Client: The target is an ArsR/SmtB family transcription factor from Halobacteria: MDPDPQSVVESIDSEDAREILALASREPMSVDEFEAEVGVSLATVYRRTDELTGQGFLEERTEVADDGDHYSSYETSLHRITFTVEDGEFRVDVEVRRDDDKFARLWRSLGGSS

The starting minibinder is: SEIATTTTHIKMLIGLAKEFEAMIEIAKENEKEAEGLLAKHKAEGNKEGEKDVANHLGNVRRKKAALQTNLAKLRLLITQQSAKLYNLLHQ

Co-folded model of the target and the binder:
């Protein structure tokens, strides 16, 4: 995958975005937990989590609370970003640690298009 | 065997459908929360918060719609595989 360097840099440019990634790399976290731990508004958390999930750096998960209610949590899938400058190019390589492609693989294997 | 394979596929599809149903319910709750926060920001005159929440609400709605579409397709596949299994068992 050859992601766009500008898009990658912009998604992690803010300190709160990087803090969200760090926090959710240890354990899944909800938007309320991000608000409390990062100290930014829910509106800001929404913006950051939307940006990071759109990049594939953060994955939304479904959780079940002790009372049986469902809620969203987020877990960091980003493992490494490598920037390389050589031969007149500025390049970025992204490694993510997700195997949630099982939905897509099963869907395609049974999806009936072929 | 074809019976064993079809049975396995049905079990996997049912599991996926349950996951999609849960994600849809969460998307509905997220939609409600975002709508409430949007109304609050509008009432307070918080233009930046309003913009961020409105954008998020749009994303939640698009995700919900995509999940609903995929669940409908998944349920159709379950019906088709169940009919296939029935025919295999009654041949």
């Amino acid at each position: 995958m050859d992601p766009d360097p500008q898009s990658v840099v912009e998604s992690i440019d803010s300190e709160d975005a990087r803090e969200i990634l760090a926090l959710a790399s240890r354990e899944p976290m909800s938007v309320d937990e991000f608000e409390a731990e990062v100290g930014v508004s829910l509106a800001t958390v929404y913006r950051r989590t939307d940006e990071l999930t759109g990049q594939g750096f953060l994955e939304e998960r479904t959780e079940v609370a002790d009372d049986g209610d469902h809620y969203s949590s987020y877990e960091t899938s980003l493992h490494r970003i490598t920037f390389t400058v050589e031969d007149g190019e500025f390049r970025v390589d992204v490694e993510v640690r997700r195997d949630d492609d099982k939905f897509a693989r099963l869907w395609r294997s049974l999806g009936g298009s072929s | 065997s074809e019976i064993a394979t079809t049975t396995t596929h049905i079990k996997m599809l049912i599991g996926l459908a349950k996951e999609f149903e849960a994600m849809i319910e969460i998307a509905k709750e997220n939609e409600k929360e975002a709508e409430g926060l949007l109304a609050k920001h509008k009432a307070e005159g918080n233009k930046e918060g309003e913009k961020d929440v409105a954008n998020h609400l749009g994303n939640v709605r698009r995700k919900k719609a995509a999940l609903q579409t995929n669940l409908a397709k998944l349920r159709l596949l379950i019906t088709q595989q169940s009919a296939k299994l029935y025919n295999l068992l009654h041949q």

Consultant: All structures and binding effects here are computed, not measured, and may be mistaken.

Client: In the binder's first helix, Leu16 rests on target Phe103 and Leu106, and Met23 grazes target Thr62. Does L16K/M23F show enhanced predicted affinity over the starting parent?

Consultant: No, comparable, so the parent stays. Lys16 keeps only Phe103, while Phe23 lies against target Glu60, Arg61 and Thr62. A gain at one site may offset a loss at the other.

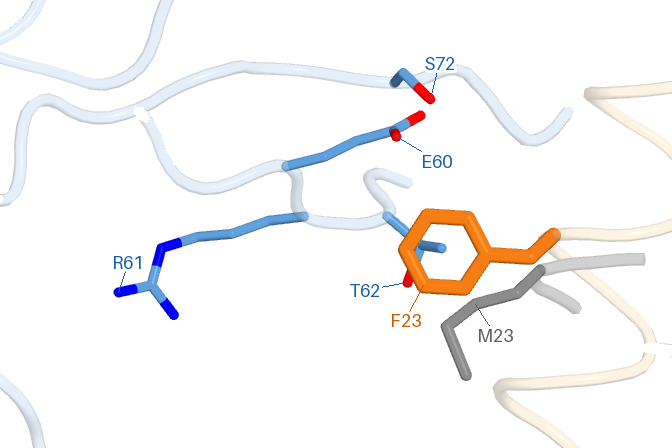
M23F beside target Glu60, Arg61, Thr62 and Ser72, with the old side chain gray, the new orange and target residues blue. Here and below, any dashes link polar atoms that lie close in one sampled model; the text goes by what most predictions agree on, which may be fewer bonds.

Client: Should I expect L16K/L74Y to leave binding intact, or change it? Binder Leu74, in the second helix, has no steady target contact.

Consultant: Change it for the worse, in the prediction. No reliable bound structure emerges, but lysine may suit Leu16's hydrophobic partners poorly, this time without Phe23 to compensate.

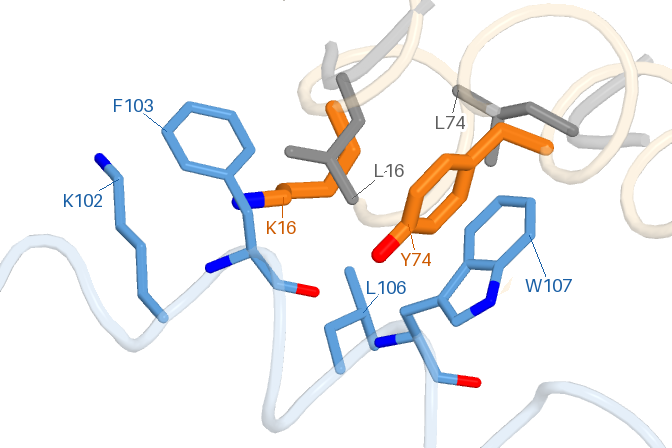
L16K/L74Y overlaid on the parent's pose, near target Lys102, Phe103, Leu106 and Trp107.

Client: Binder Leu13 contacts target Leu110, and binder His41 brushes target Ala43. Suppose L13M/H41W were present. Would this be a poorer binder?

Consultant: Yes, it is predicted to be poorer. Its placement on the target is uncertain, leaving the cause unexplained.

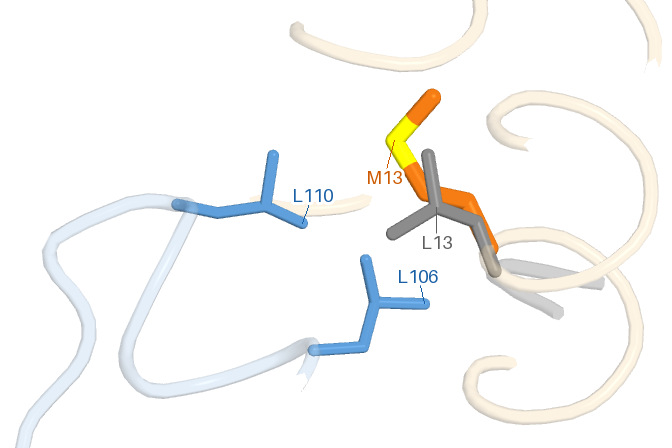
L13M near target Leu106 and Leu110.

Client: Does L16F, replacing the leucine against target Phe103 and Leu106, enhance predicted affinity?

Consultant: Yes, and this mutant becomes the parent. Phe16 keeps both partners and adds target Lys102, while binder His9 reaches Leu106 and binder Leu74 reaches Phe103. The larger ring probably fills this hydrophobic patch more completely.

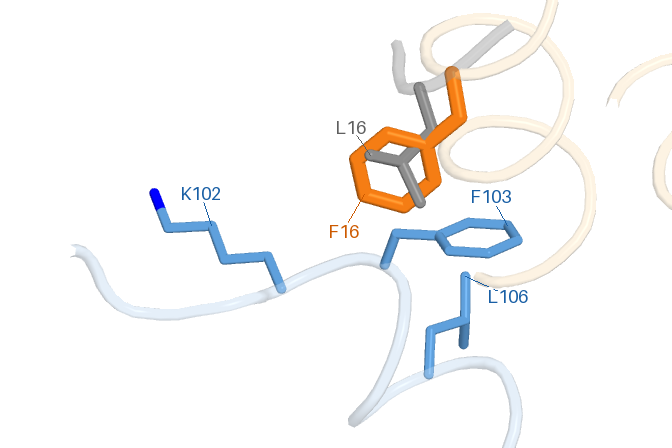
L16F with target Lys102, Phe103 and Leu106.

Client: Lys63, in the binder's second helix, forms a salt bridge with target Glu60. Should I expect K63A to leave binding intact?

Consultant: No, expect a change much for the worse, with no dependable pose. Alanine has neither lysine's reach nor its charge, so the missing bridge is the likely cause.

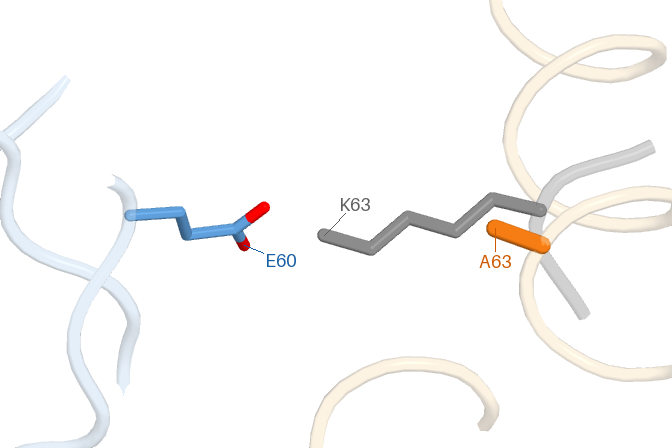
K63A opposite target Glu60.

Client: Binder Glu33 sits near the like-charged target Asp32, and binder Leu74 touches target Phe103. Would E33R/L74A make a poorer binder?

Consultant: No, a far better one as modelled, and both edits carry forward. Arg33 forms a salt bridge with Asp32, Ala74 meets target Trp107, and binder Phe16 adds target Trp107 and Leu110. Turning repulsion into attraction plausibly helps, and alanine may allow closer seating, but their shares cannot be separated.

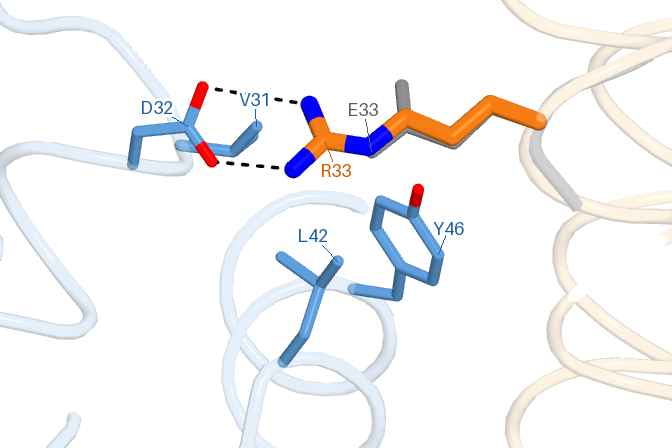
E33R among target Val31, Asp32, Leu42 and Tyr46.

Client: Binder Asp52 touches target Ala43 and pairs with target Arg47. Binder His56 lies on target Tyr46 and hydrogen-bonds to target Asp50. Does D52W/H56R show enhanced affinity over the parent?

Consultant: No, predicted affinity is greatly diminished, and no convincing complex forms. These larger side chains may disrupt a closely matched polar patch.

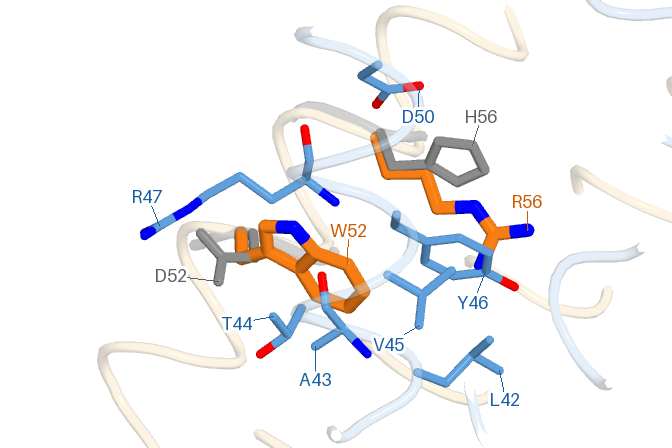
D52W/H56R overlaid on the parent's pose, near target Ala43, Tyr46, Arg47 and Asp50.

Client: Binder Leu37 sits against target Leu42 and Tyr46, and binder Asn70 against target Trp107. Should I expect L37M/N70D to change binding?

Consultant: Yes, expect it to worsen. Met37 keeps both partners, but Asp70 hardly reaches Trp107. A charge beside that ring may be unfavorable, though methionine could also fit less well.

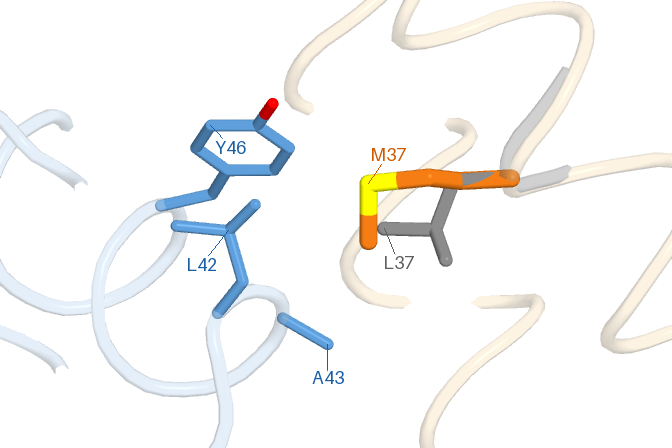
L37M with target Leu42, Ala43 and Tyr46.

Client: Binder His41 skims target Ala43, and binder Asn59 hydrogen-bonds to target Asp50. Suppose H41I/N59Y were present. Would binding be poorer?

Consultant: Yes, far poorer by prediction. Ile41 stays marginal, and Tyr59 only grazes target Asp50, Thr53 and Glu60. Losing the hydrogen bond is a plausible cause.

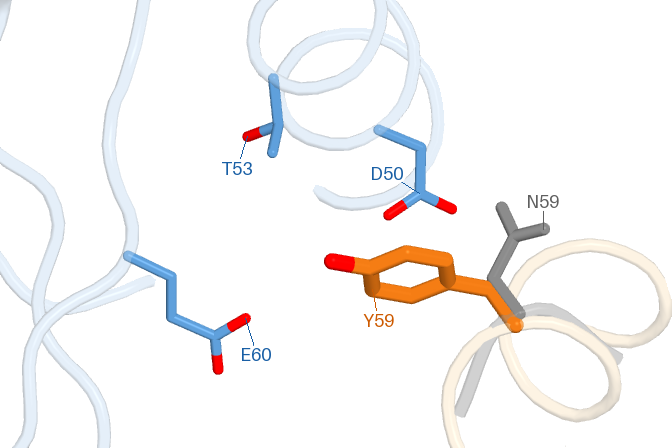
N59Y near target Asp50, Thr53 and Glu60.

Client: Binder Arg33 and Lys63 form salt bridges with target Asp32 and Glu60, respectively. Does R33D/K63I enhance affinity?

Consultant: No, computed affinity falls sharply, and the pose is unresolved. Neither replacement can pair with an acid, and Asp33 probably restores the repulsion.

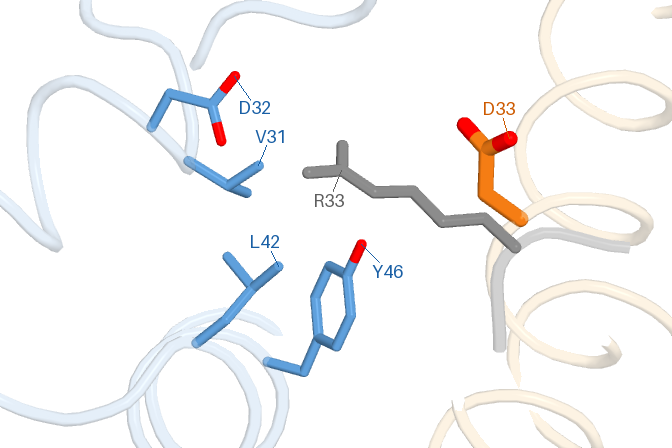
R33D among target Val31, Asp32, Leu42 and Tyr46.

Client: Binder Phe20 contacts target Phe103 and Trp107, while binder Leu37 contacts target Leu42 and Tyr46. Should I expect F20M/L37F to leave binding intact?

Consultant: No, expect it to be far worse, with no trustworthy placement. Both replacements are hydrophobic, which suggests that shape matters at one or both sites.

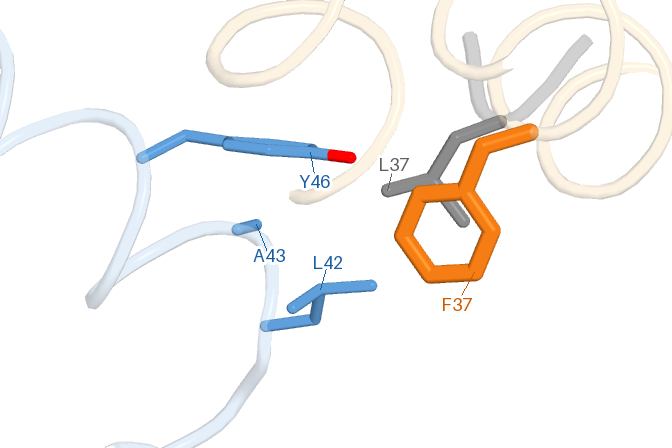
L37F beside target Leu42, Ala43 and Tyr46.

Client: Binder Met23 lightly brushes target Thr62 and Phe103. Would M23L/L37P, which also replaces that same Leu37, make a poorer binder?

Consultant: Yes, a much poorer one in the model. Leu23 remains peripheral, while Pro37 loses Tyr46 and scarcely meets Leu42. Binder Phe16 also loses target Trp107. Proline probably removes useful packing and may distort the first helix.

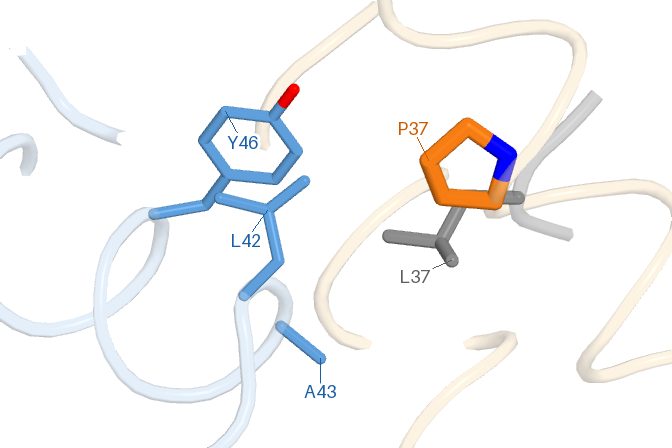
L37P beside target Leu42, Ala43 and Tyr46.

Client: Binder Glu29 and Gly49 only just reach target His70 and Ala43, respectively. Does E29K/G49D show enhanced predicted affinity?

Consultant: Yes, enhanced, making this the parent. Lys29 forms a salt bridge with Asp69 on a target strand, and Asp49 settles against Ala43. The charge pair, the packing or a steadier second helix without glycine could each contribute.

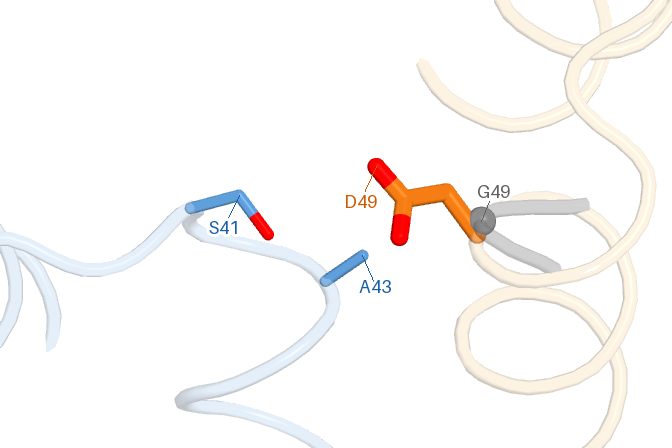
G49D near target Ser41 and Ala43.

Client: Binder Met12 lies on target Leu106 and Leu110, and binder Lys63 pairs with target Glu60. Should I expect M12W/K63Q to change binding?

Consultant: Yes, the predicted change is much for the worse. Trp12 keeps only Leu106, and binder Phe16 loses target Trp107 and Leu110. Gln63 hydrogen-bonds to Glu60, which may be a poor substitute for the salt bridge, though tryptophan's bulk could also hurt.

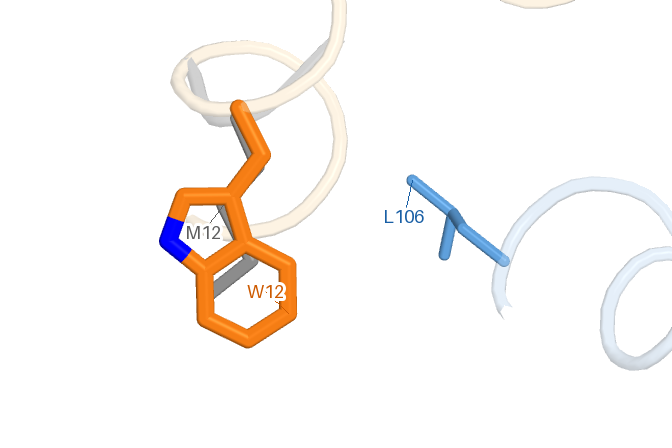
M12W by target Leu106, with the parent overlaid on the mutant's pose.

Client: Binder Ala4 has no lasting target contact, and binder Met23 skims target Thr62 and Phe103. Suppose A4E/M23K were present. Would binding suffer?

Consultant: No, it is predicted to be about as good, and the parent stays. Glu4 finds no steady partner and Lys23 just brushes Thr62, so both seem peripheral enough to tolerate charge.

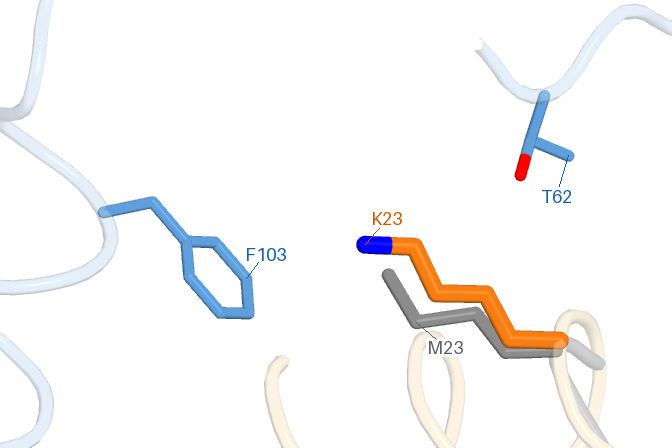
M23K near target Thr62 and Phe103.

Client: Binder Met12 contacts target Leu106 and Leu110, and binder Ala22 grazes target His70. Does M12E/A22I enhance affinity over the parent?

Consultant: Yes, modelled affinity rises, and both edits are kept. Ile22 packs against His70, while Glu12 hardly touches Leu106. Binder His9 and Leu13 pick up Leu106, though Leu13 and Phe16 lose Leu110. The His70 contact may outweigh the losses, but neither edit appears alone.

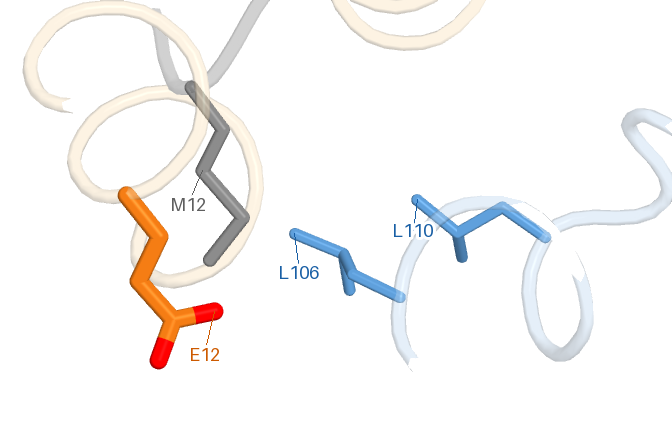
M12E near target Leu106 and Leu110.

Client: Binder Leu13 now rests on target Leu106, and binder Ile22 on target His70. Should I expect L13V/I22W to leave binding intact?

Consultant: No, expect it to worsen. Val13 retains Leu106 and binder Leu76 gains target Trp107, but Trp22 makes little contact with His70. Tryptophan may be too large to sit where isoleucine does.

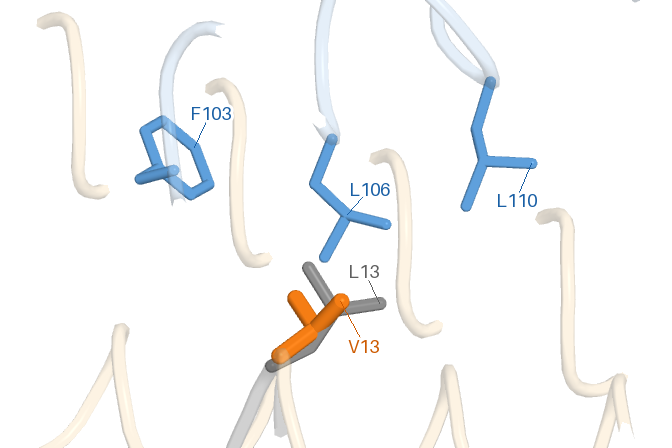
L13V with target Phe103, Leu106 and Leu110.

Client: Binder Asn59 hydrogen-bonds to target Asp50, and binder Ala74 now touches target Phe103. Would N59Y/A74M make a poorer binder?

Consultant: Yes, a poorer one by prediction. Tyr59 meets Asp50 without the hydrogen bond. Met74 contacts Phe103, but binder Phe20, Asn70 and Lys73 all lose it. The missing bond, crowding by methionine or both could be responsible.

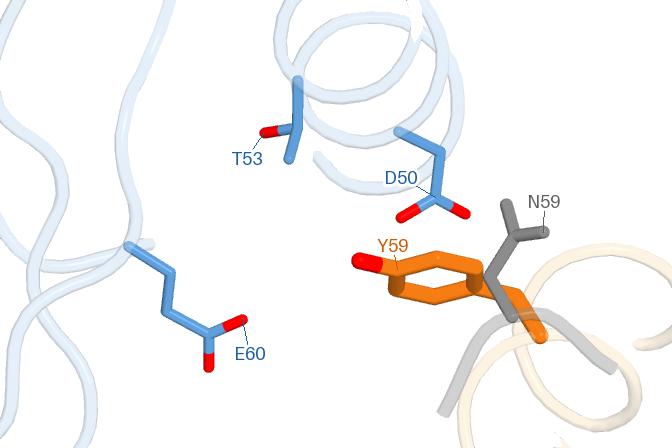
N59Y beside target Asp50, Thr53 and Glu60.

Client: Which design ranks best overall?

Consultant: The one carrying M12E/L16F/A22I/E29K/E33R/G49D/L74A, predicted to bind far better than the start, with a confidently modelled interface: SEIATTTTHIKELIGFAKEFEIMIEIAKKNEKRAEGLLAKHKAEGNKEDEKDVANHLGNVRRKKAALQTNLAKARLLITQQSAKLYNLLHQ

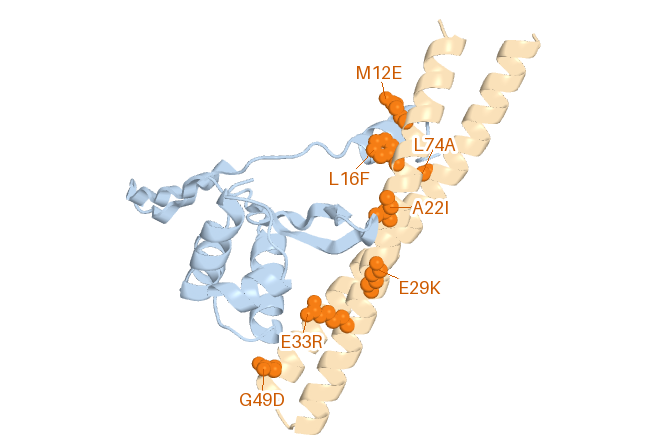
The final complex, with the target pale blue, the binder pale orange and side chains that differ from the start as orange spheres.

Client: What does this target want from a binder?

Consultant: The predictions favor hydrophobic cover for the target helix bearing Phe103, Leu106, Trp107 and Leu110. On the binder, that means Phe16, probably with an aromatic Phe20 and a small Ala74. Medium aliphatic side chains seem to suit binder position 37, against target Leu42 and Tyr46, and position 22, against target His70.

They also favor positive binder residues at 29, 33 and 63, facing target Asp69, Asp32 and Glu60, along with binder Asp52 beside target Arg47 and hydrogen bonds from binder His56 and Asn59 to target Asp50. Binder positions 4 and 23 look tolerant.

The predictions argue against removing the binder's charge at 63, or placing an acid at 33, proline at 37 or bulky rings at 22, 37, 52 and 59. Only L16F and K63A appear as single edits, so the other preferences are less certain.